# Substitutions in an antibody Fv against a HIT family protein

The target was a HIT family protein from the Patescibacteria group. The site examined was a largely helical surface near its C-terminus, together with neighboring loops.

Target sequence: MENCVFCEIVAKKAPAFIVYEDDETIAFLDRYPQTLGHLQLVPKVHHRWIYELPDIGTFFATAQKIIRVIIPVLEADHVTLGTFGREVKHAHLWIVPQYKKEIGLQEGKQRQQEKPTQLAQLLKETLGGGVS

Starting Fv, heavy and light variable domains: VH: DVQLQESGPSLVKPSQTLSLTCSVTGDFSTFPEWSWIRKFPGNRLEYMGFVDNSGDYYYNPSLKSRISITRDTSKNQYYLDLNSVTTEDTATYYCANLIEGYWGQGTLVTVSA VL: DIVLTQSPATLSVTPGNSVSLSCRASQSIGLLLHWYQQKSHESPRLLIKYAKFLDSGIPSRFSGSGSGTDFTLSINSVETEDFGMYFCQQSSKDPDTFGGGTKLEIK

A model of the two together, with the target as the first chain:
């Protein structure tokens, strides 16, 4: 009885548009993005809340690395961060790019994330360039 | 390695349905999208549409009343049906995964009385 | 539909020289521009993805640059195997569209 969609994504049993993955974390596009490039960063080990992570510092260092890469690629003005847990009971961090000029999907004009496979692959290529 | 192979008739009469099969073998990506593209005489390329493993699809509006792209998951085959063809549908037809950049060899289909 | 305009239509070059091919989009497509090579009787071969990333197995004499509406494919020191058609493709907006192509031929 697995009732955690993020655990299913980590196990590759549920579909996701994955943009980054390392031994401890995975990042993928939000299914219902607030803005173009809205990501979920998730620990692979199931924790209920983000403050239960044994090393929250390293988790946020990973978030910082992702943010620094995606801002210039997406031409974002800045990023907002949020963490929640009422609906999905797996620790996660929202990484939500913000723009001075409206670009992309499901923001304001009932846009959706158009062509999420293309966006995910662009971000994956950009983030994978730093893996050695 | 991923290999794509188009198959089907090389000659189709006007008003008939053009039916092609794309057979895919080898290892391929986690998010496979299987597209059809055609190349007209004079080297103009037209994107026709795609289907993916989830059953999601997209058809170019220029063709949407005539086109159907389907999949048989048990055979890793992807099918193009283009209804009511005219001589203007004469082209080389390719199947492709445009995300990974894999293309079949192409098959020339001539529409002629 | 987004129109991709490639120039020049034909480019004649002596092997060993370098060339640049242009692709211009009718509206901004960010980095969602890809370059292909197609030789006679062959399928298209992906060279550059997302404007600047070299596809696996493609020689380093190929490079891409640009963003937004203006994109360039560069071939440093053209080799005889490089002659053929080159076209750009955008994946920013449905439907995907292709440029009209540039024919690279021996001078």
């Amino acid at each position: 009885m697995e009732n955690c969609v993020f655990c299913e994504i980590v196990a590759k049993k549920a579909p996701a548009f994955i943009v980054y993955e390392d031994d401890e974390t995975i990042a993928f596009l939000d299914r219902y993005p607030q803005t173009l490039g809205h990501l979920q960063l998730v620990p692979k080990v199931h924790h209920r809340w983000i403050y239960e992570l044994p090393d929250i510092g390293t988790f946020f260092a990973t978030a910082q690395k992702i943010i620094r890469v995606i801002i210039p690629v997406l031409e974002a003005d800045h990023v907002t961060l949020g963490t929640f847990g009422r609906e999905v009971k797996h620790a996660h961090l929202w990484i939500v790019p913000q723009y001075k000029k409206e670009i992309g999907l499901q923001e304001g004009k009932q846009r959706q994330q158009e062509k999420p496979t293309q966006l995910a692959q662009l971000l994956k290529e950009t983030l994978g360039g730093g893996v050695s | 390695d991923v290999q794509l192979q188009e198959s089907g008739p090389s000659l189709v009469k006007p008003s008939q349905t053009l039916s092609l099969t794309c057979s895919v073998t080898g290892d391929f990506s986690t998010f496979p999208e299987w597209s059809w593209i055609r190349k007209f005489p004079g080297n103009r390329l037209e994107y026709m549409g795609f289907v993916d493993n989830s059953g999601d699809y997209y058809y170019n509006p220029s063709l949407k009343s005539r086109i159907s792209i389907t999949r048989d998951t048990s055979k890793n085959q992807y099918y193009l049906d283009l209804n009511s063809v005219t001589t203007e549908d004469t082209a080389t037809y390719y199947c492709a995964n445009l995300i990974e950049g894999y293309w079949g060899q192409g098959t020339l289909v001539t529409v002629s009385a | 539909d987004i129109v991709l305009t490639q120039s020049p239509a034909t480019l004649s070059v002596t092997p060993g020289n370098s060339v640049s091919l242009s692709c211009r989009a009718s509206q901004s497509i960010g980095l969602l521009l890809h370059w292909y090579q197609q030789k006679s009787h062959e399928s298209p071969r992906l060279l550059i993805k997302y404007a600047k990333f070299l596809d696996s197995g493609i020689p380093s004499r190929f490079s891409g640059s640009g963003s937004g509406t203006d994109f360039t494919l560069s071939i440093n020191s053209v080799e005889t195997e490089d002659f053929g058609m080159y076209f750009c493709q955008q994946s920013s907006k449905d439907p995907d569209t292709f440029g009209g192509g540039t024919k690279l031929e021996i001078k």

Residues were numbered sequentially along each chain, not by an antibody scheme. Binder residues are marked heavy or light. All structures and effects on binding were computed, and none was measured. Each mutant was built on and compared with the template, meaning the best design up to that point.

## Mutant 1: light D94N

With light D94N in place, predicted binding was stronger than for the starting design, which could not be placed reliably on the target. Light Asn94, in CDR-L3, packed against target Lys115. Swapping a carboxylate for an amide of similar size may have eased repulsion from nearby target Glu114, though there were no earlier contacts to compare. This mutant became the template.

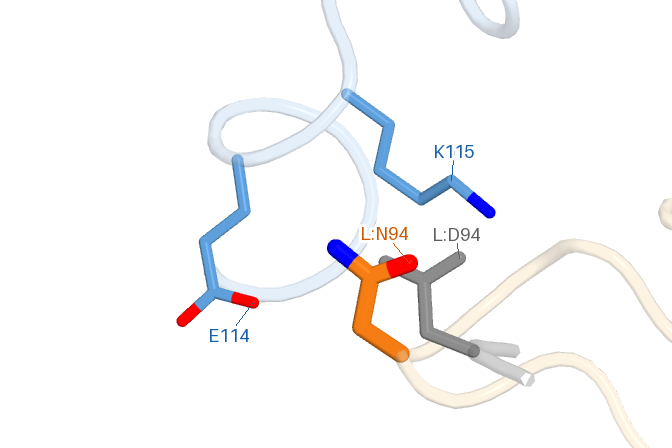
Light D94N beside target Glu114 and Lys115, with the old side chain in gray, the new one in orange and target residues in blue. In every panel, a dashed line is a polar contact in that particular model; the discussion ignores those that don't recur across predictions.

## Mutant 2: heavy I99F

Heavy I99F was likely a major setback. In the template, heavy Ile99 of CDR-H3 packed against target Thr117, Gln118 and Gln121. With phenylalanine there, no reliable binding mode emerged, perhaps because a rigid ring could not fit where the smaller, branched side chain had. The template was kept.

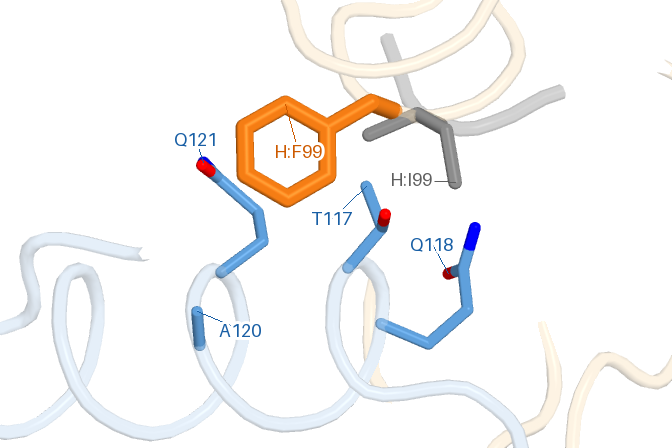
Heavy I99F with target Thr117, Gln118, Ala120 and Gln121.

## Mutant 3: light Y50H

Light Y50H seemed to diminish affinity sharply in the model. Light Tyr50, in CDR-L2, had hydrogen-bonded to target Gln118 while lying against Gln121, Leu122 and Glu125. The histidine mutant had no dependable pose and was dropped. Its shorter, more polar side chain probably could not both cover the helix and reach the glutamine.

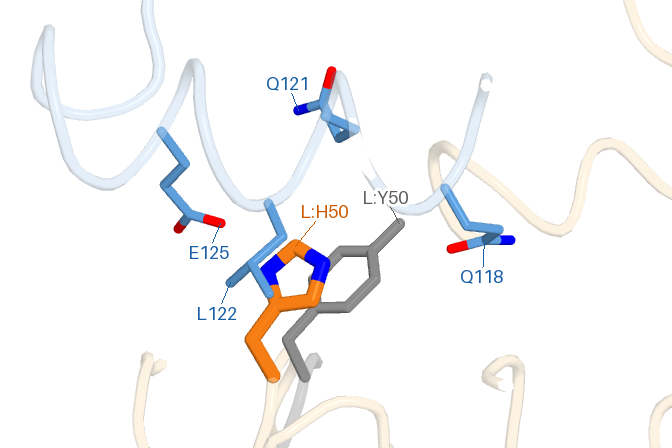
Light Y50H with target Gln118, Gln121, Leu122 and Glu125.

## Mutant 4: light D96E

The light D96E variant was expected to bind the target less tightly than the template. Light Asp96, in CDR-L3, had formed a salt bridge with target Lys115. Glutamate kept the charge, yet its complex could not be modelled with confidence, suggesting that the pairing also depended on side-chain length. Aspartate was retained.

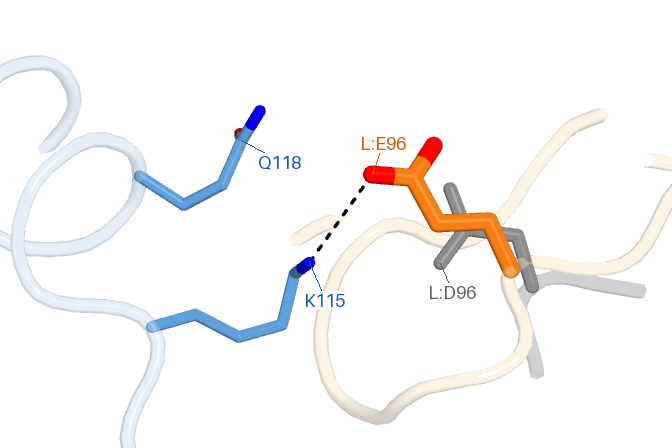
Light D96E with target Lys115 and Gln118.

## Mutant 5: heavy E33Y

Bearing the heavy E33Y substitution, the binder was predicted to bind much less strongly. Heavy Glu33, in CDR-H1, had packed on target Thr117 and hydrogen-bonded to it. Tyrosine left the Fv without a convincing placement. It can also form hydrogen bonds, but its ring may have been too bulky or held its hydroxyl in the wrong place. The template stood.

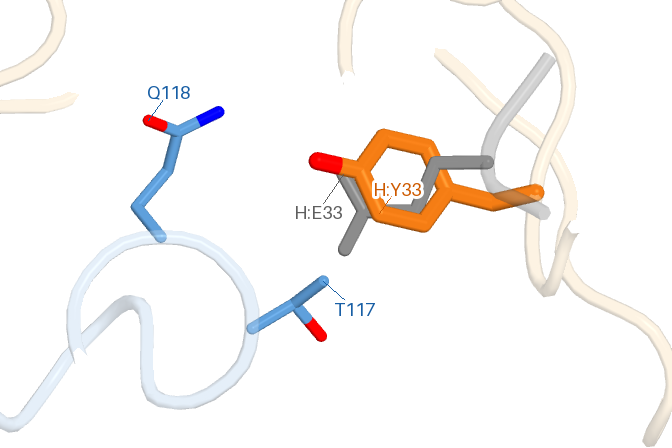
Heavy E33Y laid onto the template's pose, with target Thr117 and Gln118.

## Mutant 6: light N94Q and light D96L

With light N94Q and D96L in place, computed binding was far weaker than for the template. Both original residues had engaged target Lys115, light Asn94 by packing and light Asp96 by a salt bridge. No trustworthy pose remained. Glutamine lengthened the amide side chain and leucine removed the lysine's charge partner, but their effects could not be separated. Neither was kept.

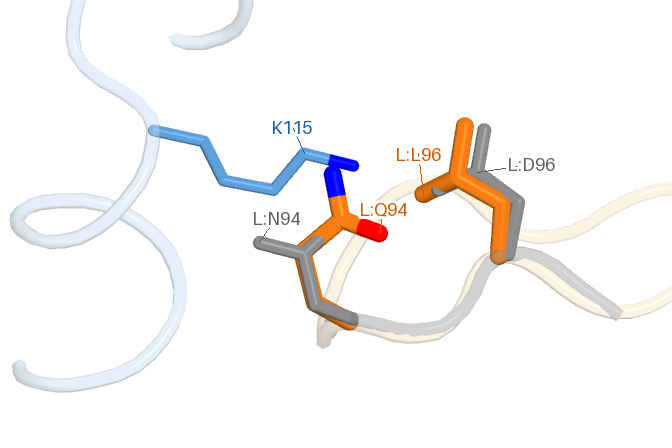
Light N94Q and D96L laid onto the template's pose, with target Lys115.

## Mutant 7: light N94G

Light N94G was likely a large step backward. Glycine removed the side chain that had rested on target Lys115, and the binding mode became uncertain. It may also have loosened CDR-L3. Since glycine is neutral too, the benefit of asparagine over aspartate apparently involved more than losing a charge. Asparagine stayed.

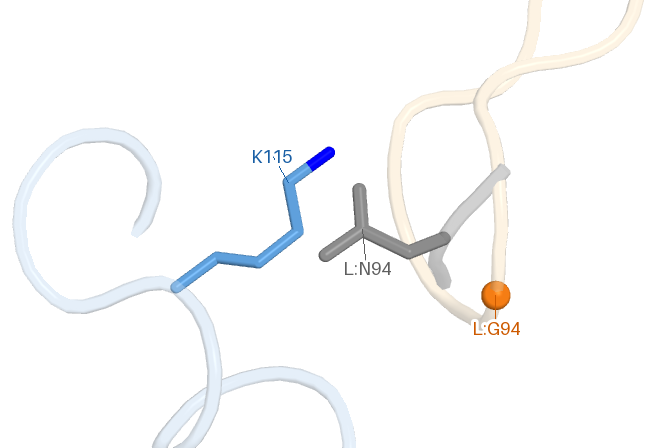
Light N94G laid onto the template's pose, with target Lys115.

## Mutant 8: light F53W

Light F53W appeared to reduce predicted affinity greatly. Light Phe53, in CDR-L2, had packed against target Glu125 and Thr126. The tryptophan mutant found no reliable pose, possibly because the larger ring system crowded this end of the helix. It was not carried forward.

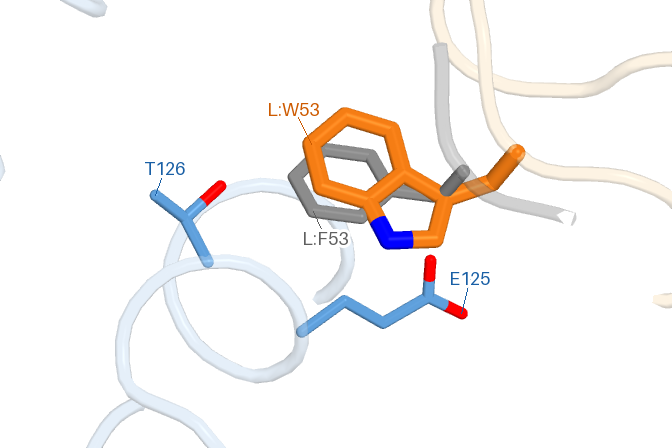
Light F53W with target Glu125 and Thr126.

## Mutant 9: light S28W

The light S28W variant was expected to bind far more tightly than the template. Light Ser28, in CDR-L1, had only a backbone hydrogen bond to target Arg111. Tryptophan instead spread across target Leu105, Gly108, Lys109 and Gln112, and light Leu32 gained packing on target Gln118. This loop region apparently had room for a broad ring that buried surface serine could not reach. The mutant became the template.

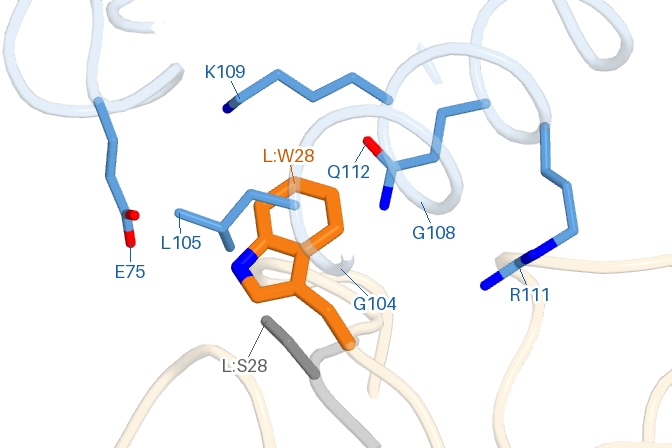
Light S28W with target Glu75, Leu105, Gly108, Lys109, Arg111 and Gln112.

## Mutant 10: heavy I99F

Bearing heavy I99F, the new template was predicted to bind much less strongly. Heavy Ile99 had still packed on target Thr117, Gln118 and Gln121, and phenylalanine again gave no credible complex. The added tryptophan in CDR-L1 evidently did not offset what was probably a poor fit in CDR-H3. Isoleucine was retained.

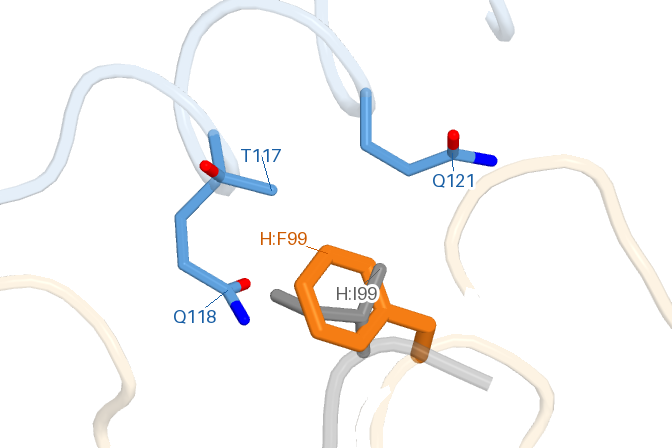
Heavy I99F with target Thr117, Gln118 and Gln121.

## Mutant 11: light G30L and light S91A

With light G30L and S91A in place, modelled binding was stronger than for the template. In CDR-L1, light Gly30 had only grazed target Gln112, whereas leucine packed on target Leu74. In CDR-L3, light Ser91 had made a backbone hydrogen bond to target Lys115 and a hydrogen bond to Gln118. Alanine lost both but kept the packing on Gln118, which gained a hydrogen bond from light His34.

The new hydrophobic contact and the replacement hydrogen bond may have outweighed the losses, but neither substitution could be credited alone. Both entered the template.

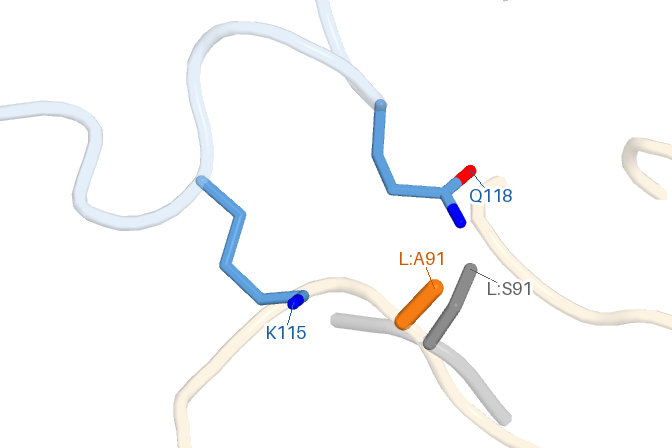
Light S91A with target Lys115 and Gln118.

## Mutant 12: light L30H

Light L30H was likely a setback. Light Leu30 had packed on target Leu74. Histidine instead touched target Leu36 and Leu105 and hydrogen-bonded to the Leu74 backbone, while light Leu31 gained contact with target Val73. The added contacts brought no benefit, perhaps because burying a polar ring among leucines was costly. Leucine stayed.

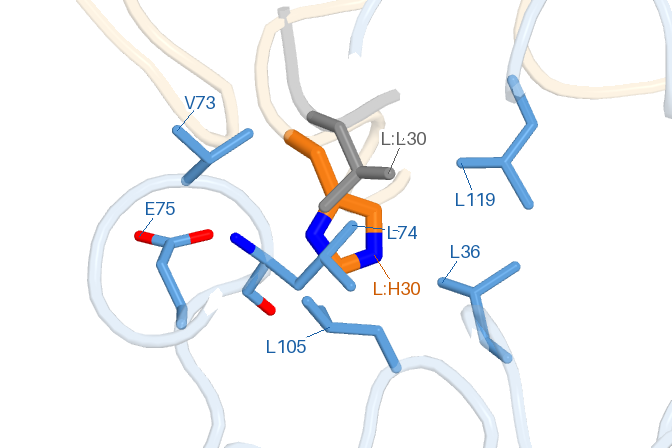
Light L30H with target Leu36, Val73, Leu74, Glu75, Leu105 and Leu119.

## Mutant 13: light Y50L

Light Y50L seemed to diminish affinity in the prediction. Leucine preserved the tyrosine's packing on target Gln121 and Leu122 but lost the hydrogen bond to Gln118 and the contact with Glu125. Together with the histidine result, this suggested that the position needed both tyrosine's broad ring and its far-reaching hydroxyl. The template was kept.

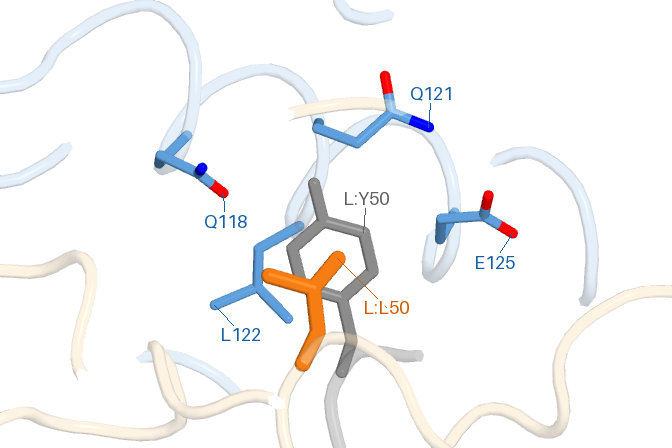
Light Y50L with target Gln118, Gln121, Leu122 and Glu125.

## Mutant 14: light L30I

The light L30I variant was expected to bind about as well as the template. Isoleucine kept the contact with target Leu74 and added Leu36, Val73 and Leu122, and light Trp28 also reached target Leu74. However, heavy Glu33 lost its hydrogen bond and packing with target Thr117, and heavy Ile99 lost touch with target Gln121. Gains on the light side may have been cancelled on the heavy side. The template was unchanged.

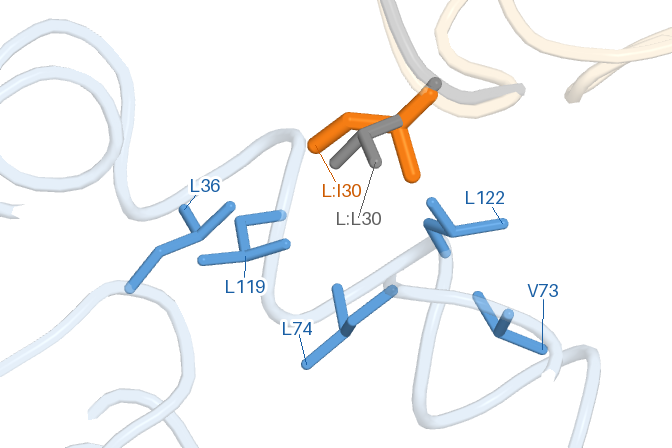
Light L30I with target Leu36, Val73, Leu74, Leu119 and Leu122.

## The final design and what the target favored

The best design was mutant 11, which carried light S28W, G30L, S91A and D94N with the original heavy chain. Its predicted binding was far better than that of the start, although its modelled interface was only moderately confident.

Final Fv: VH: DVQLQESGPSLVKPSQTLSLTCSVTGDFSTFPEWSWIRKFPGNRLEYMGFVDNSGDYYYNPSLKSRISITRDTSKNQYYLDLNSVTTEDTATYYCANLIEGYWGQGTLVTVSA VL: DIVLTQSPATLSVTPGNSVSLSCRASQWILLLLHWYQQKSHESPRLLIKYAKFLDSGIPSRFSGSGSGTDFTLSINSVETEDFGMYFCQQASKNPDTFGGGTKLEIK

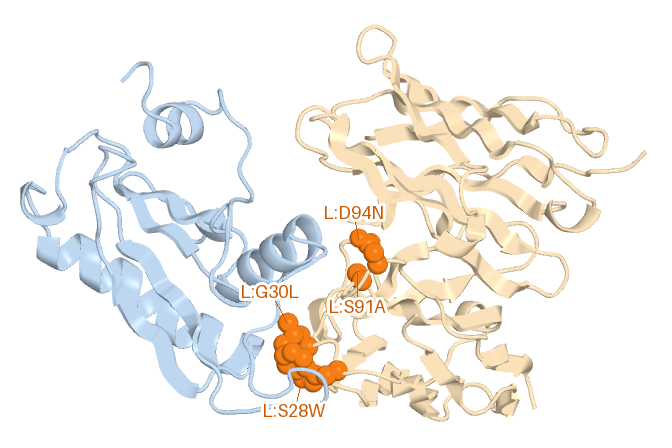
The whole final complex, with the target in pale blue, the binder in pale orange and side chains that differ from the start as orange spheres.

Along the target helix from Thr117 to Glu125, the predictions favored the existing side chains. Heavy Glu33 hydrogen-bonded to target Thr117, and heavy Ile99 packed alongside. Target Gln118 made hydrogen bonds with light His34 and Tyr50, target Leu122 was covered by light Leu31, Leu32 and Tyr50, and target Glu125 met light Phe53 and formed a salt bridge with light Lys49.

At target Lys115, the models favored short polar partners: light Asp96 for the salt bridge and light Asn94, which in the final complex hydrogen-bonded to the lysine and, through its backbone, to target Glu114. The neighboring loops and hydrophobic patch accepted more bulk. Light Trp28 ended up against target Leu36 and Glu75, with a hydrogen bond to Glu75 and a backbone one to Arg111, while light position 30 suited leucine or isoleucine against target Leu74.

The predictions argued against aromatic replacements at heavy 33 and 99, tryptophan at light 53, shorter substitutes for light Tyr50, aspartate or glycine at light 94, a longer acid at light 96 and histidine at light 30.